The target, a DUF4224 domain-containing protein from Pseudomonadota: MADSPYLSRDDIKALCRTPRRKGQAEFLRNNGIRHYLDAHGWPVVLWSAIESKPEPKSPPATEWKPNKAAA

The starting binder, an antibody Fv: VH: EVQLVQSGAEVKKPGESLKISCKGSGYEGNDYFIGWVRQMPGKGLEWMGDIYLGDSKTTYSEKFKVQVTISADKSISTAYLQWSSLKASDTAMYYCARVLRRRSRERLAILFYWGQGTLVTVSS VL: DIVMTQTPLSLSVTPGQPASISCRSSQSLDSEYYYPNLHWYLQKPGQSPQLLIYKVSLRASGVPDRFSGSGSGTDFTLKISRVEAEDVGVYYCSQSNQLPVTFGQGTKVEIK

Backbone model:
Amino acid sequence: MADSPYLSRDDIKALCRTPRRKGQAEFLRNNGIRHYLDAHGWPVVLWSAIESKPEPKSPPATEWKPNKAAA
Amino acid sequence: EVQLVQSGAEVKKPGESLKISCKGSGYEGNDYFIGWVRQMPGKGLEWMGDIYLGDSKTTYSEKFKVQVTISADKSISTAYLQWSSLKASDTAMYYCARVLRRRSRERLAILFYWGQGTLVTVSS
Amino acid sequence: DIVMTQTPLSLSVTPGQPASISCRSSQSLDSEYYYPNLHWYLQKPGQSPQLLIYKVSLRASGVPDRFSGSGSGTDFTLKISRVEAEDVGVYYCSQSNQLPVTFGQGTKVEIK
């Protein structure tokens, strides 16, 4: 495939330095790398999890302003 | 379990050809890059280029583009670095490395895992 | 090519004391959407290089938390909170924001 949005299984092995799925998942968790687990527990990691800055925070929740005007 | 094993040290004379190898193990496919890095005696690290094992597509540093050939045999998970005519200035340690890099992009090249190195000595 | 400049080139540290290495790039590595592709490698005496820190601040597998990276723009820093004997070697920063990949000159860290 010319340009998968996912790291290959080989990429994940190299990143985590282990072929073992639990070790891979543990490394990703411990290092705060966004990932998903498939039905069998194998990590799935998007390239954006490695390349991108953290997603901007949601717009601030509209502050509920119940009583500023009540005075 | 994940390893890159390079071929042994070489002692050569100027003008001779040479092909050194880097074999991956613990990788079940060919969906990754192998890069080559030169370290001249007492000097720092220089990226030479890399190759995607899946299709043998190569990228070279302009400095090394005409000096070496990078190739691969995916059937044995092996990348090669090759000179047609060695010079004394080619004396160096040569490392291969597993490169984390996206195929369609020429950024984010992280050399995650390095081979043990192959010392090439070229003297007359 | 993006030139990477490290300071100091040599550092002698008393065991248990902190160490700090600076890496400066000849052009900004900042991007609107991407962290800088700035990495650190350690070459211990007689060994091949090993990845230490990638993407400015992320530790590679097996790297102790006494190693930390920071920085942005053109200025990046590797810190070792308490240097141990096993930390001796030459530290290299590297950029991969654009090809060719380039490395700093190296900083040799020794124990006093």

The site combined charged helical residues (Asp10, Asp11, Glu51), hydrophobic ones (Ala14, Leu15, Trp47) and the neighboring loops. Binder residues are marked HC for heavy chain or LC for light chain and numbered sequentially along each chain; unmarked residues belong to the target. All structures and changes in binding were computed, not measured.

Round 1 changed LC Ser61 to Tyr in CDR-L2. The serine hydrogen-bonded to the Cys16 backbone and rested against Arg17 and Phe27. The substitution was predicted to be neutral for binding, so the starting design remained the current lead. Tyrosine still met Arg17 and Phe27 but lost the hydrogen bond, a cost its larger surface may have offset.

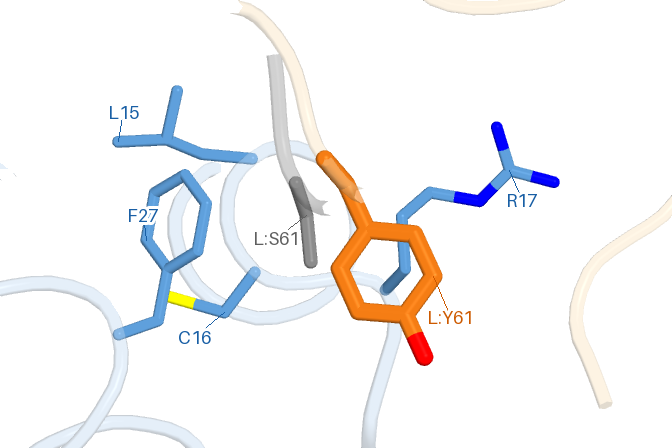
LC Ser61 to Tyr near Cys16, Arg17 and Phe27, with the old side chain gray, the new one orange and target residues blue. Each close-up shows one of several predicted models, with close polar atoms joined by dashes; the text counts only contacts that most of the models share.

Round 2 paired HC Arg98 to Gln in CDR-H3 with LC Ser31 to His in CDR-L1. The arginine formed a salt bridge with Asp11, bonded to the Asp10 backbone and touched Ala14; the serine's backbone bonded to Lys53. The variant's predicted grip tightened, and it became the current lead. Both hydrogen bonds survived, the salt bridge went, and HC Glu28 gained contacts with Arg9, Asp10 and Lys13. A smaller side chain at HC 98 may have let CDR-H1 settle against the helix, though neither substitution was tested alone.

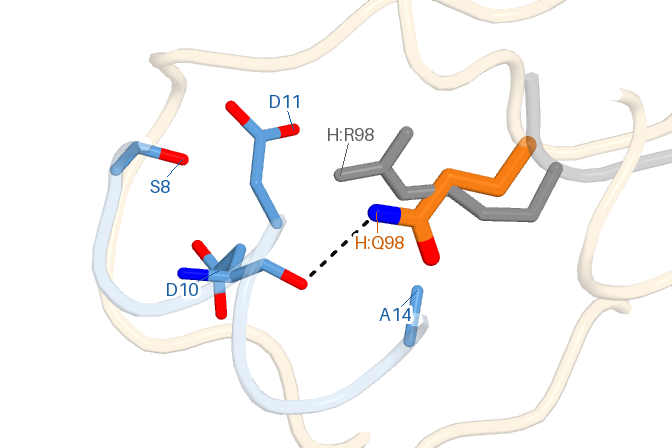
HC Arg98 to Gln beside Asp10, Asp11 and Ala14.

Round 3 combined HC Gly26 to Asp in CDR-H1 with LC Tyr54 to Trp in the framework. The glycine's backbone bonded to Lys13, and the tyrosine lay against Leu15. This variant was expected to bind better, and both substitutions were carried forward. Aspartate kept the backbone bond, while tryptophan reached Ile33 and Ile50 as well as Leu15. Fuller coverage of that hydrophobic patch is a plausible reason, although the aspartate may have contributed.

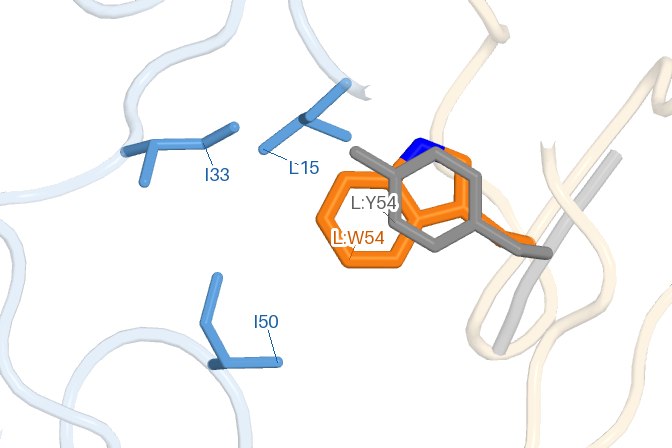
LC Tyr54 to Trp with Leu15, Ile33 and Ile50.

Round 4 tried HC Arg102 to Tyr in CDR-H3 with LC Ser61 to Glu. The arginine formed salt bridges with Asp3 and Glu51 and leaned on Trp47; the serine still bonded to Cys16. Applied to the current lead, the pair was predicted to be detrimental. Tyrosine kept the same neighbors and hydrogen-bonded to Glu51, while glutamate lost the Cys16 bond. Removing a positive charge between acidic residues probably hurt.

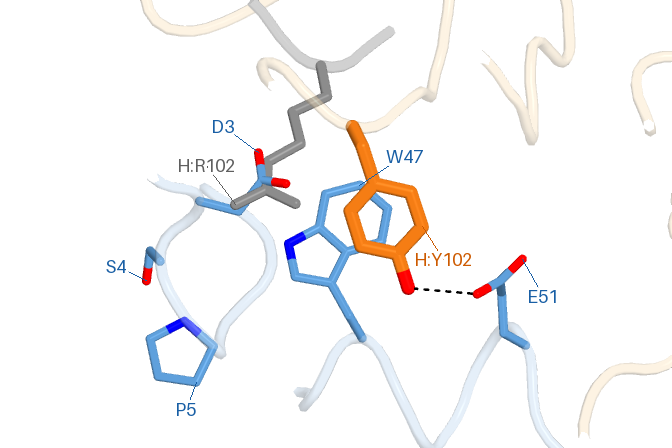
HC Arg102 to Tyr among Asp3, Trp47 and Glu51.

Round 5 changed only HC Arg102 to Val, again replacing the partner of Asp3 and Glu51. The modelled grip loosened. Valine touched just Trp47, suggesting that hydrophobic contact could not replace arginine's reach and charge.

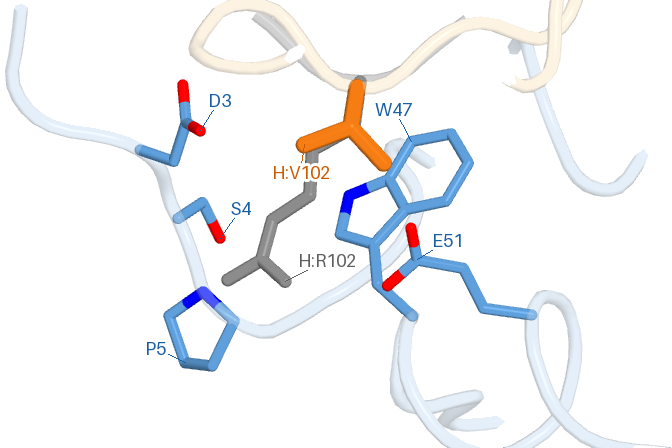
HC Arg102 to Val with Asp3, Trp47 and Glu51.

Round 6 moved next door, changing HC Arg101 to Leu where the arginine only grazed Trp47. The variant was predicted to bind worse. Leucine grazed Trp47 too, so the contacts did not explain the loss.

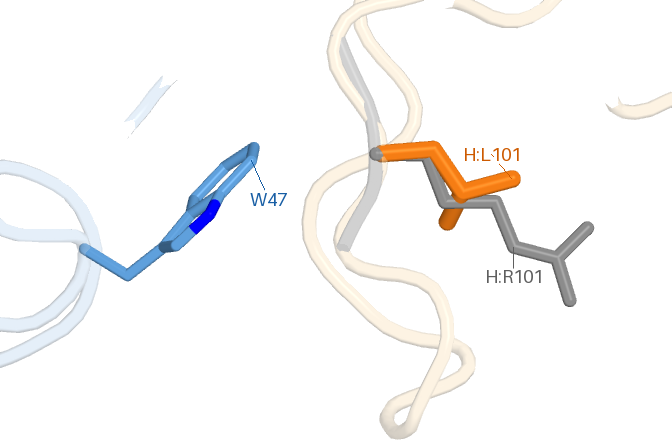
HC Arg101 to Leu near Trp47.

Round 7 changed HC Val99 to Pro, at a CDR-H3 position that only brushed Asp11. The substitution was predicted to be severely detrimental, and the variant could not be placed reliably on the target. Proline restricts the backbone and lacks an amide hydrogen, so it may have distorted the loop.

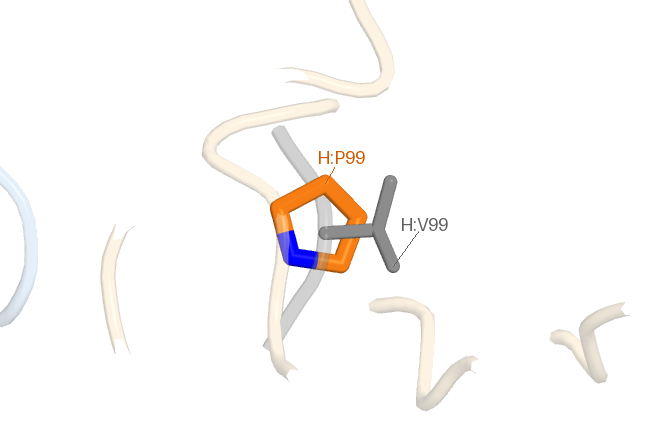
HC Val99 to Pro, with the variant laid onto the earlier design's pose.

Round 8 combined HC Asp55 to Met in CDR-H2 with HC Arg102 to Val. The aspartate had no lasting contact with the target, whereas the arginine bridged Asp3 and Glu51. The computed grip loosened. Methionine hardly reached Met1, and valine lay against Asp3 and Trp47. HC Arg103 picked up a salt bridge to Asp3, apparently too little to compensate.

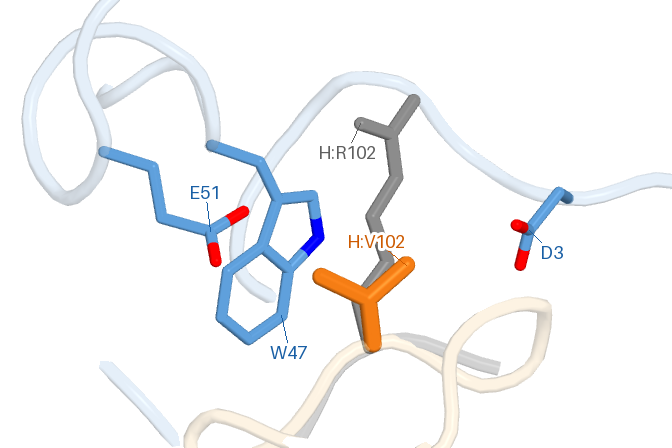
HC Arg102 to Val near Asp3, Trp47 and Glu51, with the old binder laid onto the new pose.

Round 9 tested LC Trp54 to Phe with LC Ser61 to Leu. The tryptophan covered Leu15, Ile33 and Ile50, and the serine bonded to Cys16. The variant was expected to bind worse. Phenylalanine retained only Leu15, and leucine met Arg17 and Phe27 without the hydrogen bond. Since losing that bond was tolerated in round 1, the smaller ring was the likelier cause.

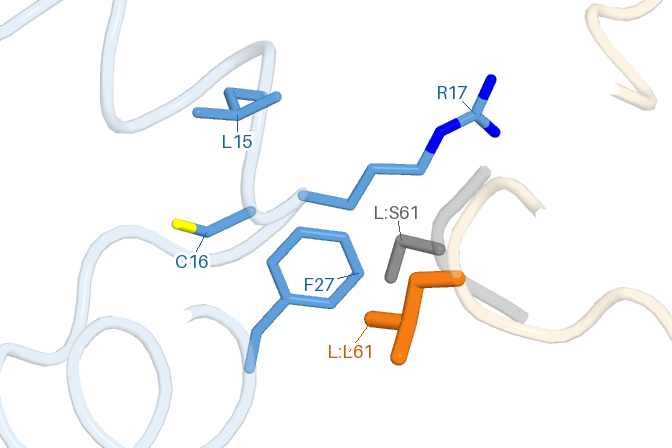
LC Ser61 to Leu beside Cys16, Arg17 and Phe27.

Round 10 paired LC Tyr35 to Pro in CDR-L1 with LC Arg59 to Asp in CDR-L2. The tyrosine shared a backbone hydrogen bond with Glu51 and touched Lys53 and Pro54; the arginine skimmed Phe27 and Asn31. The pair was predicted to be neutral and was not kept. Proline lost the bond but lay along Ser52, Lys53 and Pro54, perhaps an even trade, while aspartate stayed peripheral.

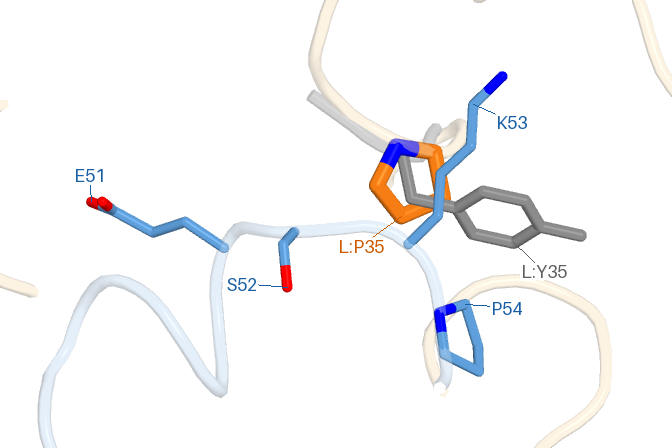
LC Tyr35 to Pro alongside Glu51, Ser52, Lys53 and Pro54.

Round 11 combined HC Gln98 to Arg with LC Tyr35 to Pro. The glutamine hydrogen-bonded to Asp11 and the Asp10 backbone, and the tyrosine's backbone to Glu51. The predicted grip loosened. Proline touched Glu51, Ser52 and Lys53, and arginine regained its salt bridge, but CDR-H1 lost contacts with Arg9, Asp10 and Lys13. Read with rounds 2 and 10, this suggested that glutamine suited HC 98 better, perhaps by leaving room for the neighboring loop.

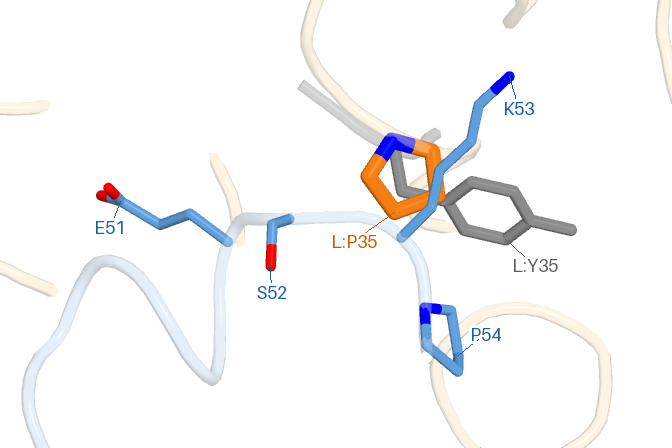
LC Tyr35 to Pro with the target stretch from Glu51 to Pro54.

Round 12 changed HC Glu28 to Tyr in CDR-H1. The glutamate touched Arg9, formed a salt bridge with Lys13 and bonded to Asp10 through its backbone. The variant was expected to bind about equally, leaving the current lead in place. Tyrosine rested on Asp10 and Lys13, and new backbone bonds from HC Tyr27 and HC Asn30 may have balanced the losses.

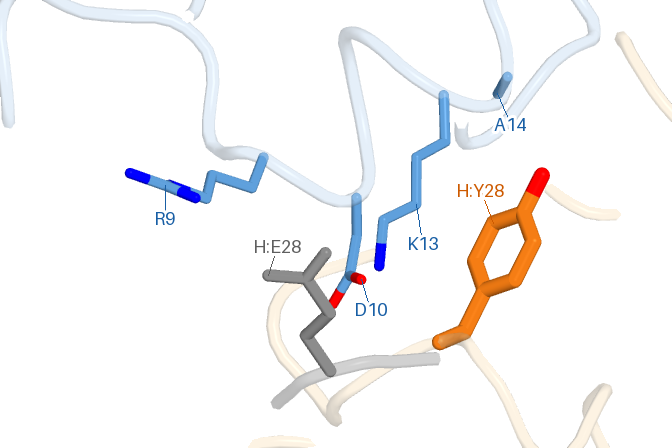
HC Glu28 to Tyr near Arg9, Asp10 and Lys13.

Round 13 changed HC Phe112 to Leu in CDR-H3. The phenylalanine sat against Leu15, with its backbone bonded to Arg17. The substitution was predicted to be strongly beneficial, and the variant became the current lead. Leucine preserved both interactions and added contact with Ala14. Its branched side chain probably fitted the helix better than a flat ring, though so modest a contact change only partly explained the gain.

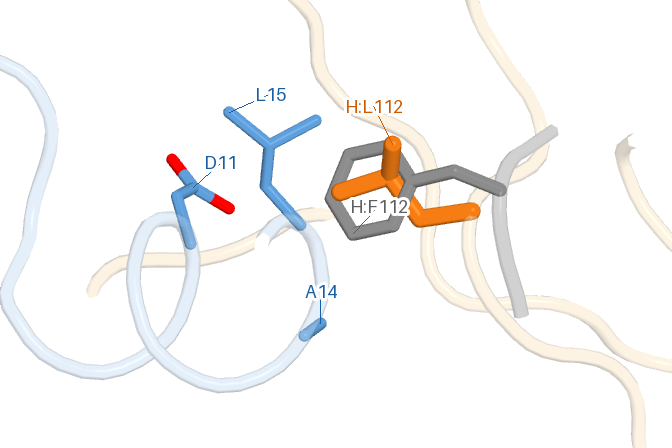
HC Phe112 to Leu beside Asp11, Ala14 and Leu15.

Round 14 paired HC Glu28 to Asp with LC Leu58 to Val in CDR-L2. The glutamate now formed salt bridges with Arg9 and Lys13, close to the like charge of Asp10; the leucine scarcely met Asn31. The modelled grip neither tightened nor loosened appreciably, and the pair was dropped. Aspartate kept Lys13 but lost Arg9, while valine made fuller contact with Asn31, possibly evening things out.

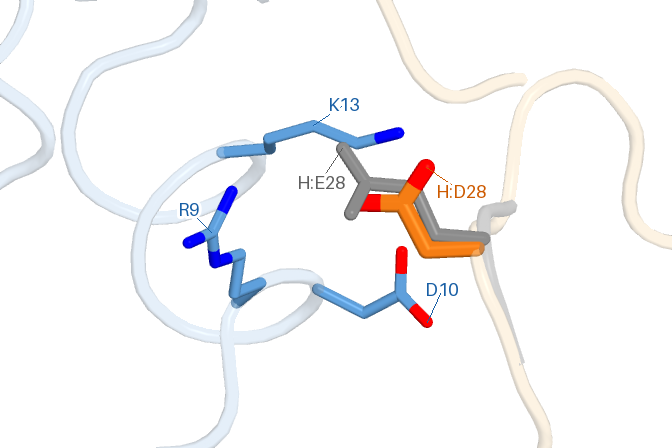
HC Glu28 to Asp with Arg9, Asp10 and Lys13.

Round 15 changed HC Ser104 to Asp in CDR-H3. The serine hydrogen-bonded to Asp3 and the Met1 backbone. The variant was predicted to bind about equally and was not adopted. Aspartate made no persistent contact, suggesting that those bonds to the target's N-terminus were worth little.

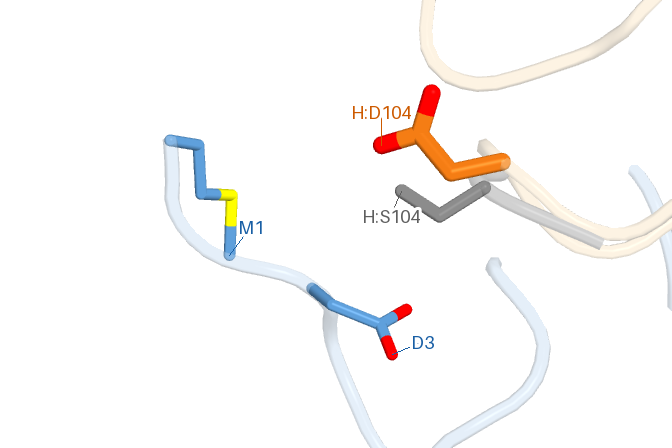
HC Ser104 to Asp near Met1 and Asp3.

The best design overall came from round 13: VH: EVQLVQSGAEVKKPGESLKISCKGSDYEGNDYFIGWVRQMPGKGLEWMGDIYLGDSKTTYSEKFKVQVTISADKSISTAYLQWSSLKASDTAMYYCAQVLRRRSRERLAILLYWGQGTLVTVSS VL: DIVMTQTPLSLSVTPGQPASISCRSSQSLDHEYYYPNLHWYLQKPGQSPQLLIWKVSLRASGVPDRFSGSGSGTDFTLKISRVEAEDVGVYYCSQSNQLPVTFGQGTKVEIK

It carried HC Gly26 to Asp, HC Arg98 to Gln, HC Phe112 to Leu, LC Ser31 to His and LC Tyr54 to Trp. It had a confidently modelled interface and was predicted to bind far better than the start.

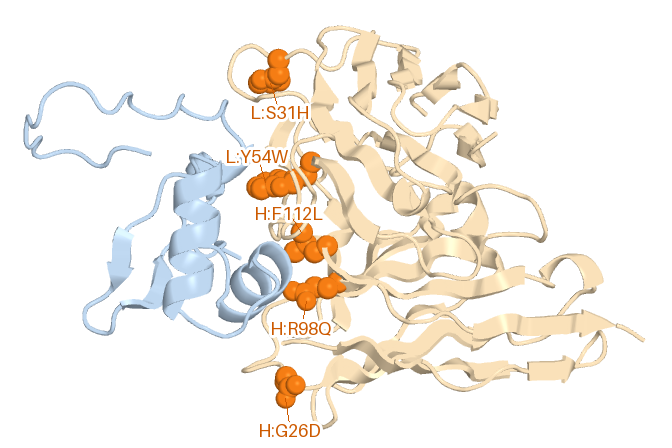
The whole final complex, with the target pale blue, the binder pale orange and side chains that differ from the start as orange spheres.

For this target, the predictions favored a well-fitted hydrophobic center. The clearest case was leucine at HC 112 against Ala14 and Leu15, while HC Leu100 and HC Leu108, never varied, covered Trp47. Paired substitutions also pointed to a broad tryptophan ring at LC 54, across Leu15, Ile33 and Ile50, and to a neutral, hydrogen-bonding glutamine at HC 98, by Asp10 and Asp11. Between Asp3 and Glu51, the preference was for a long, positive side chain, HC Arg102.

There appeared to be more freedom at HC 28, HC 104 and, at least for tyrosine, LC 61. The predictions argued against removing the charge at HC 102, replacing HC Arg101 with leucine and, above all, putting proline at HC 99, even though those last two positions hardly touched the target.